User: The target is a bacterial TfoX N-terminal domain-containing protein: MIDPDRIARYERLVASNSNFELKGKNMLFTSVNGYMFSQLNKAGELGIRLSKEDGEEFIKTYQSSLFKSYGAVMRGYVVLPDSMLDNTALAAKFLQKSYEFVLSLPPK
The starting design is an 82-residue minibinder: SPEEEEDELIQAFPEALFELEFLFEKAESKEERKRITEAARKILGEMEKLLERMRAEGIDPEGLEKLIEFFKELLREMEASQ

The predicted pose of the binder on its target:
Amino acid sequence: MIDPDRIARYERLVASNSNFELKGKNMLFTSVNGYMFSQLNKAGELGIRLSKEDGEEFIKTYQSSLFKSYGAVMRGYVVLPDSMLDNTALAAKFLQKSYEFVLSLPPK
Amino acid sequence: SPEEEEDELIQAFPEALFELEFLFEKAESKEERKRITEAARKILGEMEKLLERMRAEGIDPEGLEKLIEFFKELLREMEASQ
């Protein structure tokens, strides 16, 4: 069971922008136009989807890593570090960047 | 490439199934819920076909096996709540 405090922090982050819609029951996630762009995994880690270039830069800049869910590496996803969750403005900026990235993808 | 195609499918299956769970929770009719669970069952079938292909090719399917196991339980819960 995911730590309720992590769920609450994710809920607050998603609520910071009215364009974001929190979805799911057994796994909380956000999506737009059929593309997921963030999710909270069973370990309580938050993954965000970025372009390849932005993801590589993010990992280097914030000493992050590739995001895994259910034992699988999620292509294009990076772990949003706990230290960034304490900086809500910064976390929201990257969630917005993720949202904009998936909006740029071809329609499904 | 076949490896790229398999990786894309493994990422796409969770996206589709979690979106279907969300739609199931919002559905207002029994017919809509039935259509959603039928769609989820079809996707799970495609995952199982991919699993068999990976095994035949000697590719380690651990990640996909865990996803299939999780989504089988999810589907049982959806069907039980109809």
How does it sit?

Reply: Every structure and binding outcome here is computed, not measured. The binder's first helix does most of the touching: its Phe18 lies against the target's Met27, Phe29 and Met36. Its third helix rests on the target's Tyr70 and Asn26. Replaced residues are always the binder's, and their contact partners the target's.

User: Take aspartate in place of Phe22, which lies against Lys23, and glycine in place of Leu67, which lies against Tyr70. Say whether that raises binding.

Reply: It does, greatly, in the prediction, and this mutant becomes the working design. Asp22 meets Lys23, Gly24 and Phe29 and hydrogen-bonds to Gly24's backbone, while Gly67 only grazes Tyr70. A small acid plausibly suits this lysine-rich loop, though either replacement could be responsible.

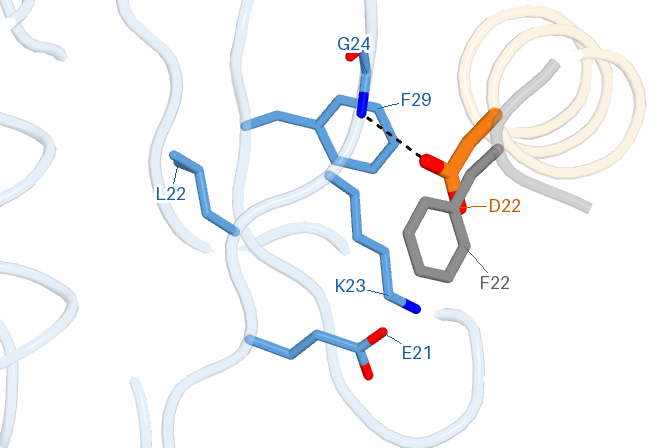
Aspartate in place of Phe22 near Lys23, Gly24 and Phe29, with the old side chain gray, the new orange and the target blue. These views use one predicted model apiece and draw its polar contacts as dashes; a bond that most other predictions lack is treated as absent in the text.

User: Asp7 grazes Arg75, and Glu15 touches Met36 and hydrogen-bonds to Tyr77. Does methionine in place of Asp7, with glycine in place of Glu15, favour binding or disfavour it?

Reply: The prediction strongly disfavours it. Met7 rests on Arg75, but Gly15 hardly reaches Met36. Glycine probably leaves a gap and destabilizes the helix.

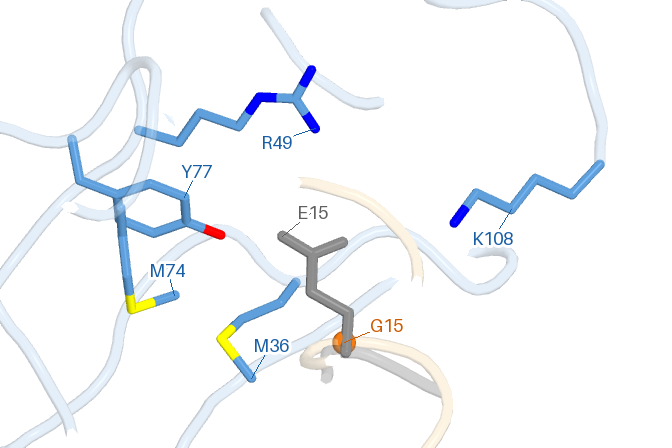
Glycine in place of Glu15, near Met36, Met74 and Tyr77.

User: Glu25 forms a salt bridge with Lys25, and Arg33 has no stable contact. Would you expect serine in place of Glu25 and lysine in place of Arg33 to loosen the hold?

Reply: Yes, the modelled hold loosens. Ser25 still touches Lys25, but the bridge disappears, as does the one from binder Glu19 to Lys23. Lost charge pairing is the likely cost.

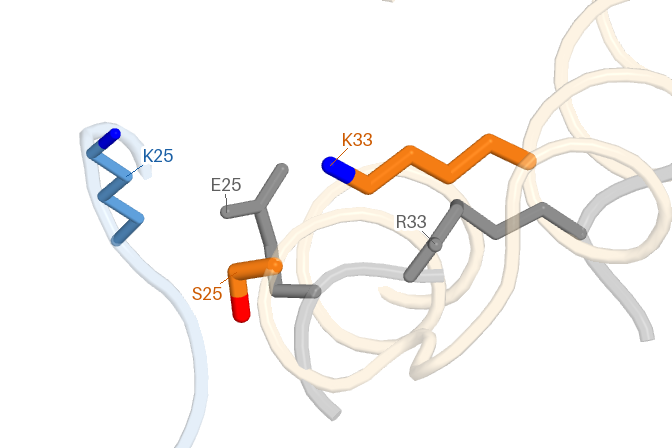
Serine in place of Glu25 and lysine in place of Arg33, with the target's Lys25.

User: Any binding penalty from glutamate in place of Asp7, beside Arg75, and lysine in place of Glu15, on Met36 and Tyr77?

Reply: Yes, a large predicted penalty, with no reliable placement of the binder. The target's nearby Arg49 and Lys108 may repel Lys15.

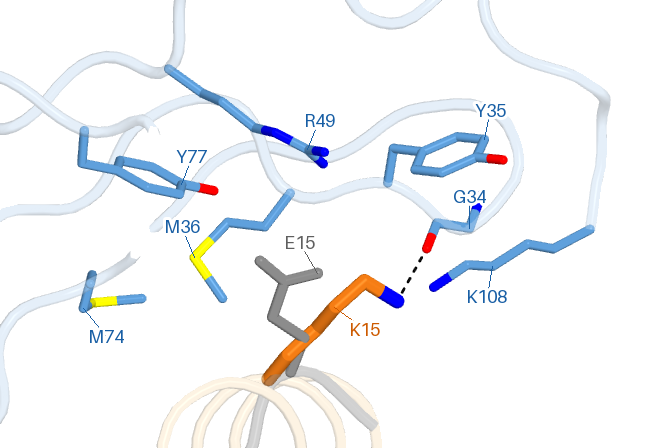
Lysine in place of Glu15, near Met36, Arg49 and Lys108.

User: Ala16 has no stable contact, Glu21 touches Lys25 and bonds to Asn26's backbone, and Lys66 touches Gly71. Do lysine in place of Ala16, aspartate in place of Glu21 and glutamate in place of Lys66 make a weaker binder?

Reply: Yes, much weaker, as computed. Asp21 hydrogen-bonds to the backbone from Lys25 to Met27, but Glu66 leaves Gly71 and binder Glu19 loses its bonds to Lys23 and Ser31. These losses may outweigh the gain, but no replacement is isolated.

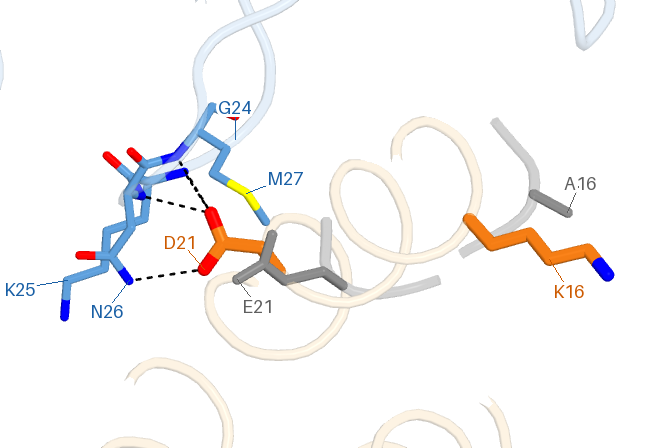
Aspartate in place of Glu21 and lysine in place of Ala16, with the target's Lys25, Asn26 and Met27.

User: Consider glutamate in place of Asp7, beside Arg75; glutamate in place of Ala56 and asparagine in place of Glu57, both off the interface; and glutamate in place of Lys66, on Gly71. Estimate whether this improves, impairs or maintains binding.

Reply: It is predicted to impair it. None of the new residues holds a contact. Glu66 appears in both this mutant and the previous one, making it a suspect.

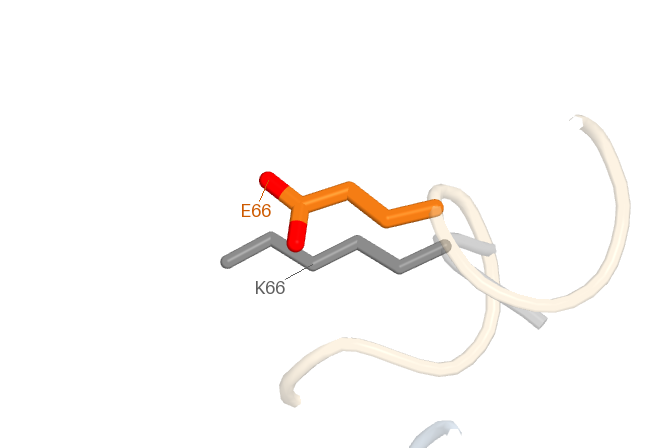
Glutamate in place of Lys66, with the old binder laid onto the new pose and no target residue close enough to draw.

User: Try valine in place of Glu21, on Lys25 and Asn26; leucine in place of Lys26, which pairs with the target's Glu21; and arginine in place of Lys66, on Gly71. Say whether that raises binding.

Reply: It doesn't; predicted binding drops sharply, and the pose is uncertain. Removing two polar links to the same loop may explain it.

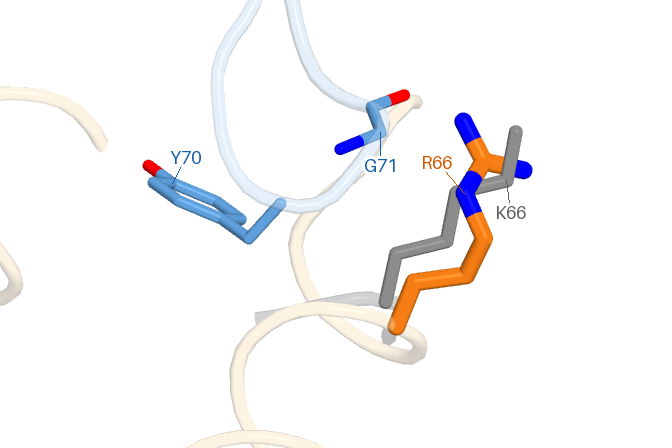
Arginine in place of Lys66 near Tyr70 and Gly71, with the mutant laid onto the earlier design's pose.

User: Next are glutamate in place of Asp7, beside Arg75; asparagine in place of Glu15, on Met36 and Tyr77; and leucine in place of Glu25, paired with Lys25. Do they favour binding or disfavour it?

Reply: They heavily disfavour it in the model. Asn15 keeps Met36 but trades the Tyr77 bond for one to Gln39, and Leu25 touches Lys25 without a salt bridge. Losing two acids beside a basic surface probably hurts.

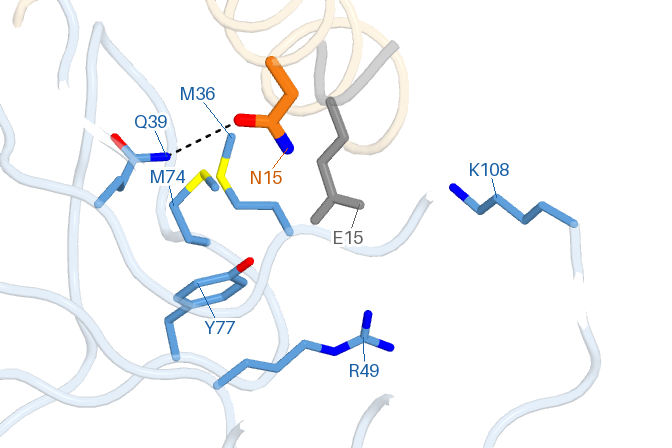
Asparagine in place of Glu15, near Met36, Gln39 and Tyr77.

User: Take leucine in place of Pro14, on Tyr70; aspartate in place of Glu21, on Lys25 and Asn26; serine in place of Phe70, on Met27 and Tyr70; and isoleucine in place of Glu77, bonded to Asn26. Would you expect a looser hold?

Reply: No, the predicted hold tightens, and this becomes the working design. Leu14 covers Ser69, Tyr70 and Met74, Ser70 hydrogen-bonds to Lys42, and Ile77 just brushes Asn26. Asp21 again bonds along the backbone from Lys25 to Met27, so its earlier poor showing may reflect the accompanying replacements. The credit here can't be divided.

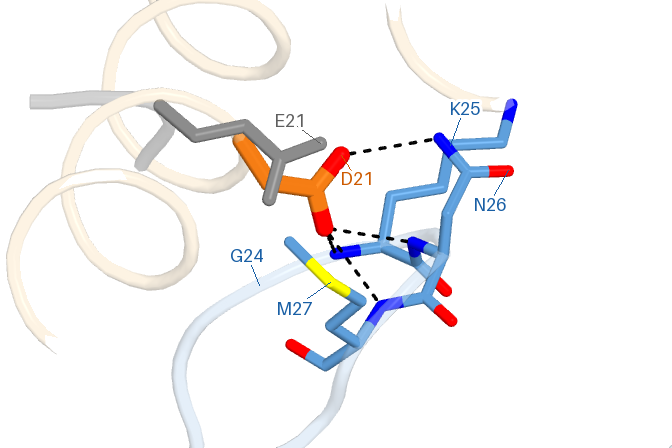
Aspartate in place of Glu21, near Lys25, Asn26 and Met27.

User: Glu15 now rests on Met36 and Met74, while Leu50 and Ala56 have no stable contacts. Any penalty from isoleucine in place of Glu15, alanine in place of Leu50 and glutamate in place of Ala56?

Reply: None; it's a predicted bonus, and all three enter the working design. Only Ile15 meets the target, against the same two methionines. Its hydrocarbon side chain probably suits them better than glycine, lysine or asparagine, and better than glutamate too.

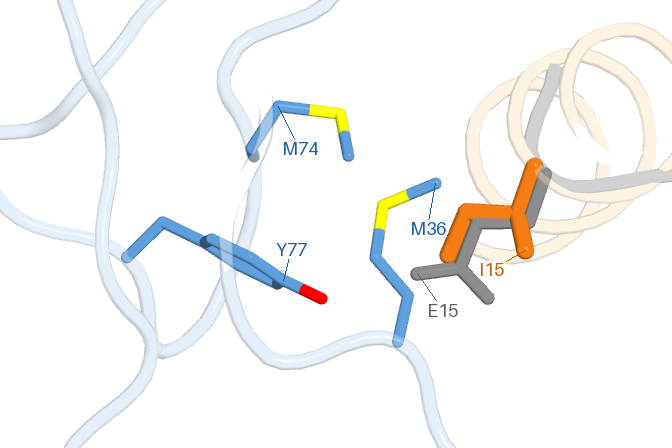
Isoleucine in place of Glu15, near Met36, Met74 and Tyr77.

User: Met47 and Asp60 are off the interface, and Gly67 grazes Tyr70. Do histidine in place of Met47, asparagine in place of Asp60 and serine in place of Gly67 make a weaker binder?

Reply: Yes, weaker in the prediction. Ser67 still only grazes Tyr70, but binder Leu14 and Ile15 lose Met74, and Ser70 loses its Lys42 bond. The replaced residues' own contacts don't explain this shift.

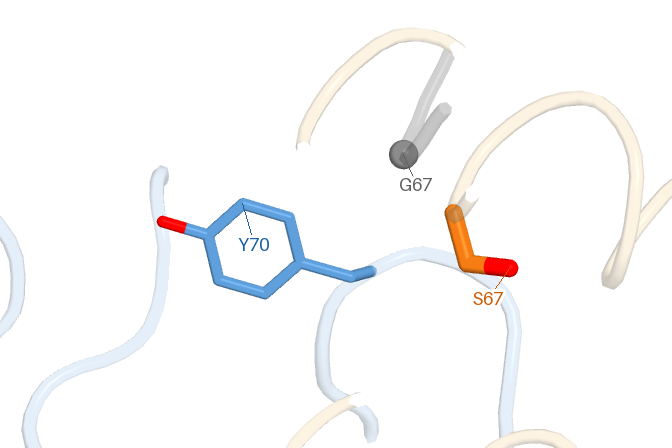
Serine in place of Gly67, beside the target's Tyr70.

User: Consider aspartate in place of Glu8, paired with Arg75; arginine in place of Ile15, on the methionines; tyrosine in place of Leu64, grazing Tyr70 and Gly71; and methionine in place of Ser70, bonded to Lys42. Estimate whether they improve, impair or maintain binding.

Reply: They are expected to impair it severely. Asp8 keeps its salt bridge, but Met70 loses the Lys42 bond, and Arg15 leaves the methionines and sits near Lys108. Repulsion there would fit the earlier result with lysine.

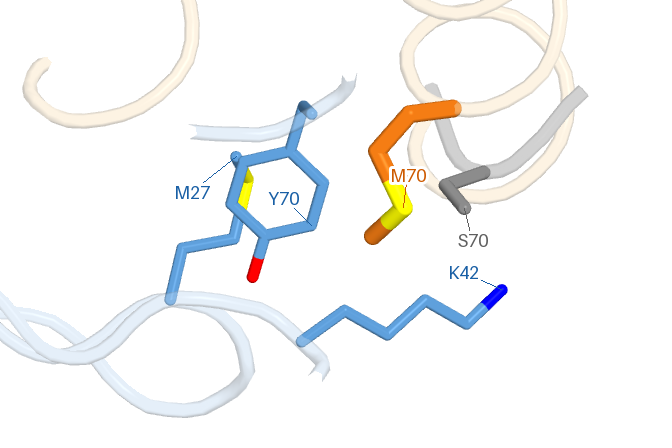
Methionine in place of Ser70, near the target's Met27, Lys42 and Tyr70.

User: Try isoleucine in place of Glu8, paired with Arg75; methionine in place of Gln11, bonded to Arg75's backbone; methionine in place of Leu17, grazing Met27; and isoleucine in place of Phe18, which spans Met27, Leu28, Phe29, Met36, Gln39 and Tyr70. Say whether that raises binding.

Reply: It doesn't; it lowers predicted binding. Met17 settles on Met27, but both polar links to Arg75 vanish, and Ile18 misses Leu28 and Tyr70. Isoleucine may be too small for the ring's space.

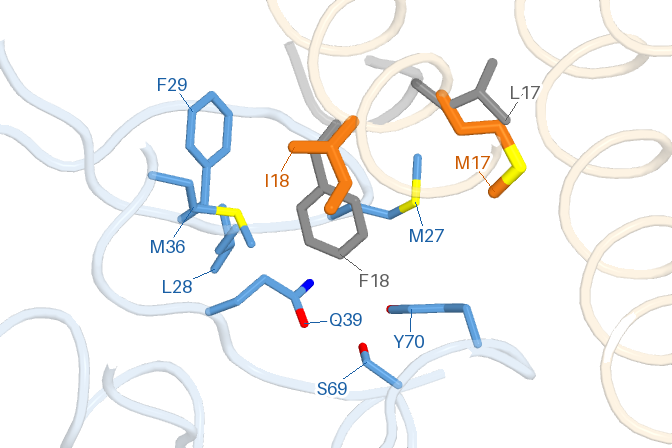
Isoleucine in place of Phe18 and methionine in place of Leu17, near Met27, Phe29, Met36 and Tyr70.

User: Take tryptophan in place of Leu14, on Ser69, Tyr70 and Met74; leucine in place of Asp22, bonded to Gly24; threonine in place of Gly63, grazing Tyr70 and Gly71; and valine in place of Leu74, on Asn26 and Met27. Is binding favoured or disfavoured?

Reply: Strongly disfavoured in the prediction, with no trustworthy pose. Tryptophan may crowd its site, and Leu22 cannot make aspartate's hydrogen bond.

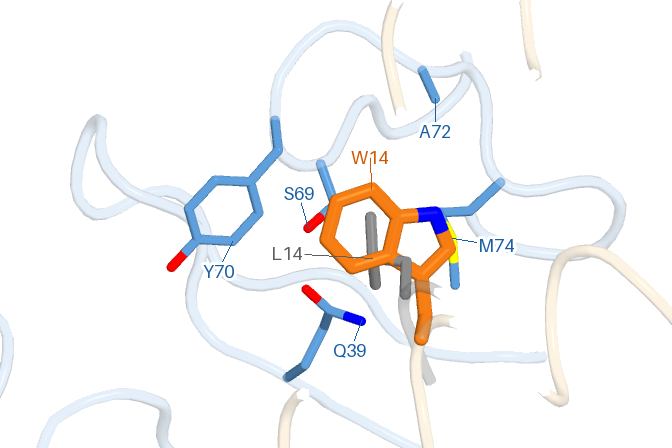
Tryptophan in place of Leu14, near Ser69, Tyr70 and Met74.

User: Ile10 grazes Ala72, and Gln11 touches Met74 and bonds to Arg75's backbone. Would you expect leucine in place of Ile10 and histidine in place of Gln11 to loosen the hold?

Reply: Yes, the computed hold loosens. Leu10 has no stable contact, and His11 keeps only Met74. Like methionine, histidine misses the backbone bond, suggesting that glutamine's amide matters.

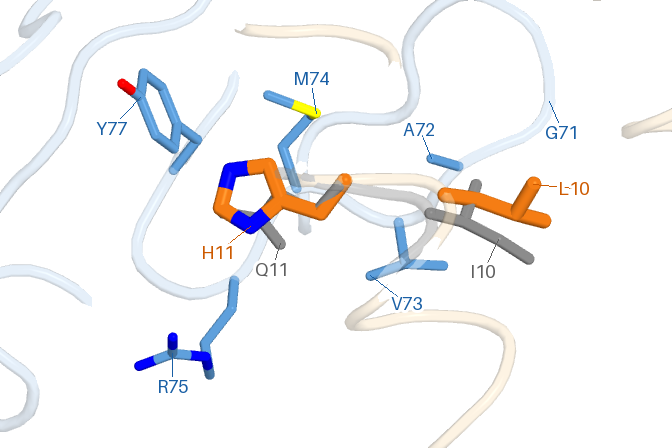
Histidine in place of Gln11 and leucine in place of Ile10, near Ala72, Met74 and Arg75.

User: Any penalty from glutamine in place of Glu19, on Phe29, and isoleucine in place of Asp21, bonded along Lys25 to Met27?

Reply: Yes, a heavy predicted penalty. Ile21 touches Phe29 instead of the loop, Gln19 leaves Phe29, and binder Ile15 loses both methionines. Like valine, isoleucine can't accept the loop's hydrogen bonds, which is the likely problem.

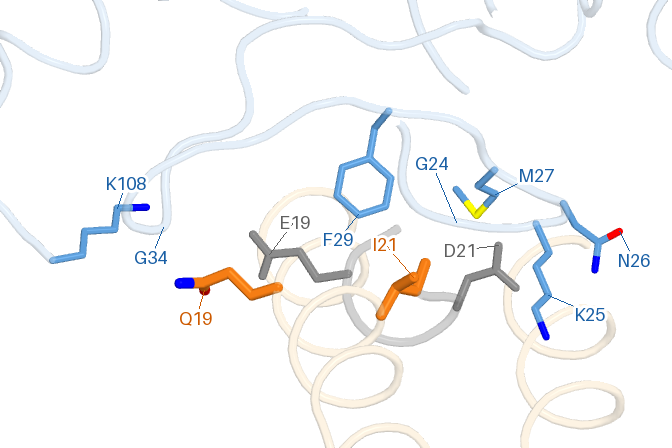
Isoleucine in place of Asp21 and glutamine in place of Glu19, near Lys25, Asn26, Met27 and Phe29.

User: Consider lysine in place of Glu8, paired with Arg75; valine in place of Ile10, grazing Ala72; tyrosine in place of Phe18, in the patch around Met27; and arginine in place of Glu19, on Phe29. Is this a weaker binder?

Reply: No, predicted binding is about unchanged, and the working design stays. Tyr18 keeps the ring's contacts and adds hydrogen bonds to Gln39, Ser69 and Leu40's backbone. These may offset Lys8 sitting beside positive Arg75 and Arg19 hardly reaching Phe29.

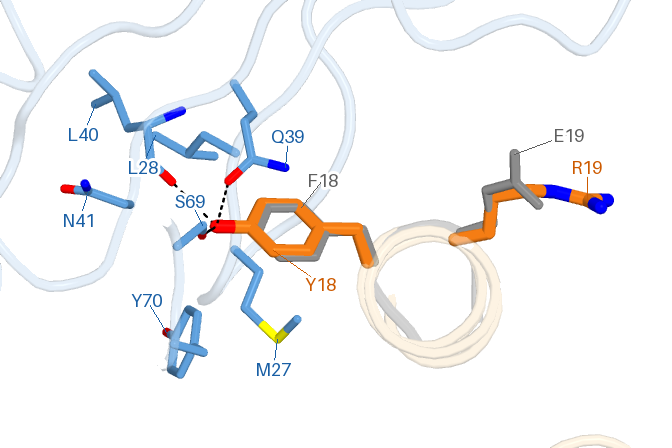
Tyrosine in place of Phe18 and arginine in place of Glu19, near Gln39, Leu40 and Ser69.

User: Estimate whether serine in place of Asp21, bonded along Lys25 to Met27, and histidine in place of Gly63, grazing Tyr70 and Gly71, improve, impair or maintain binding.

Reply: They are predicted to impair it. His63 bonds to Gly71's backbone, but Ser21 merely brushes Met27. Serine is probably too short to reproduce aspartate's bonds.

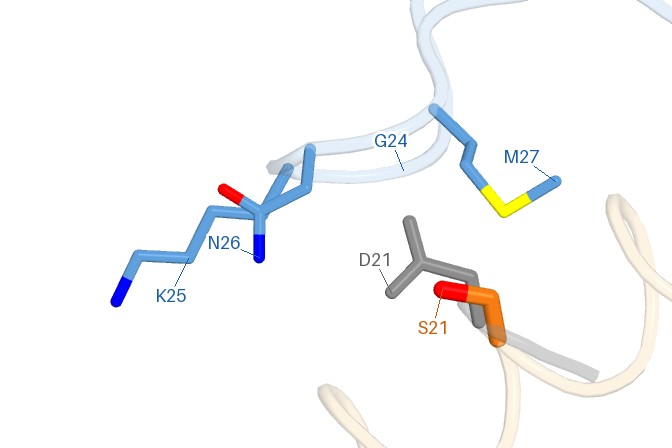
Serine in place of Asp21, near Lys25, Asn26 and Met27.

User: Which design is best overall, and what does this target want?

Reply: The best is the working design, with far stronger predicted binding than the start and a confidently modelled interface: SPEEEEDELIQAFLIALFELDDLFEKAESKEERKRITEAARKILGEMEKALERMREEGIDPEGLEKGIESFKELLRIMEASQ
It carries Leu14, Ile15, Asp21, Asp22, Ala50, Glu56, Gly67, Ser70 and Ile77 as replacements.

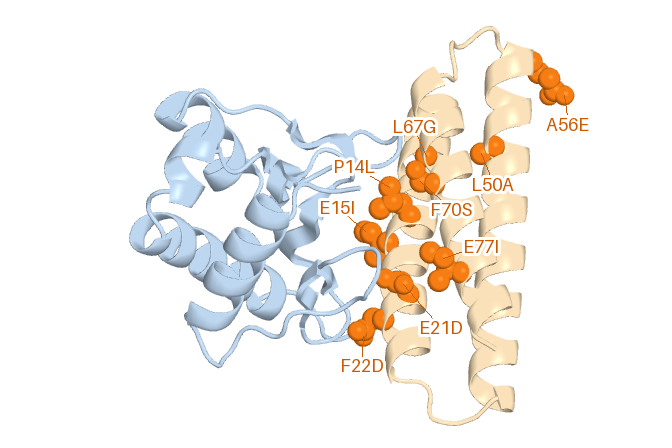
The whole final complex, target pale blue and binder pale orange, with side chains that differ from the start as orange spheres.

Reply: Replacements came in groups, so single-position preferences are inferences. The predictions favour a hydrophobic centre on the binder's first helix: Leu14 and Ile15 against the target's Tyr70, Met74 and Met36, and an aromatic ring at 18 over Met27 and Phe29.

Around it, they favour polar anchors: Asp21 and Asp22 on the backbone of the target's Gly24 to Met27 loop, Glu25 paired with Lys25, and Gln11 on Arg75's backbone. The third helix contributes Ser70 against Lys42, with Phe71 and Leu74 on Met27.

They disfavour positive charge, glycine or asparagine at binder position 15, hydrophobic side chains at 21 and 22, loss of the acid at 25, and possibly tryptophan at 14 or glutamate at 66.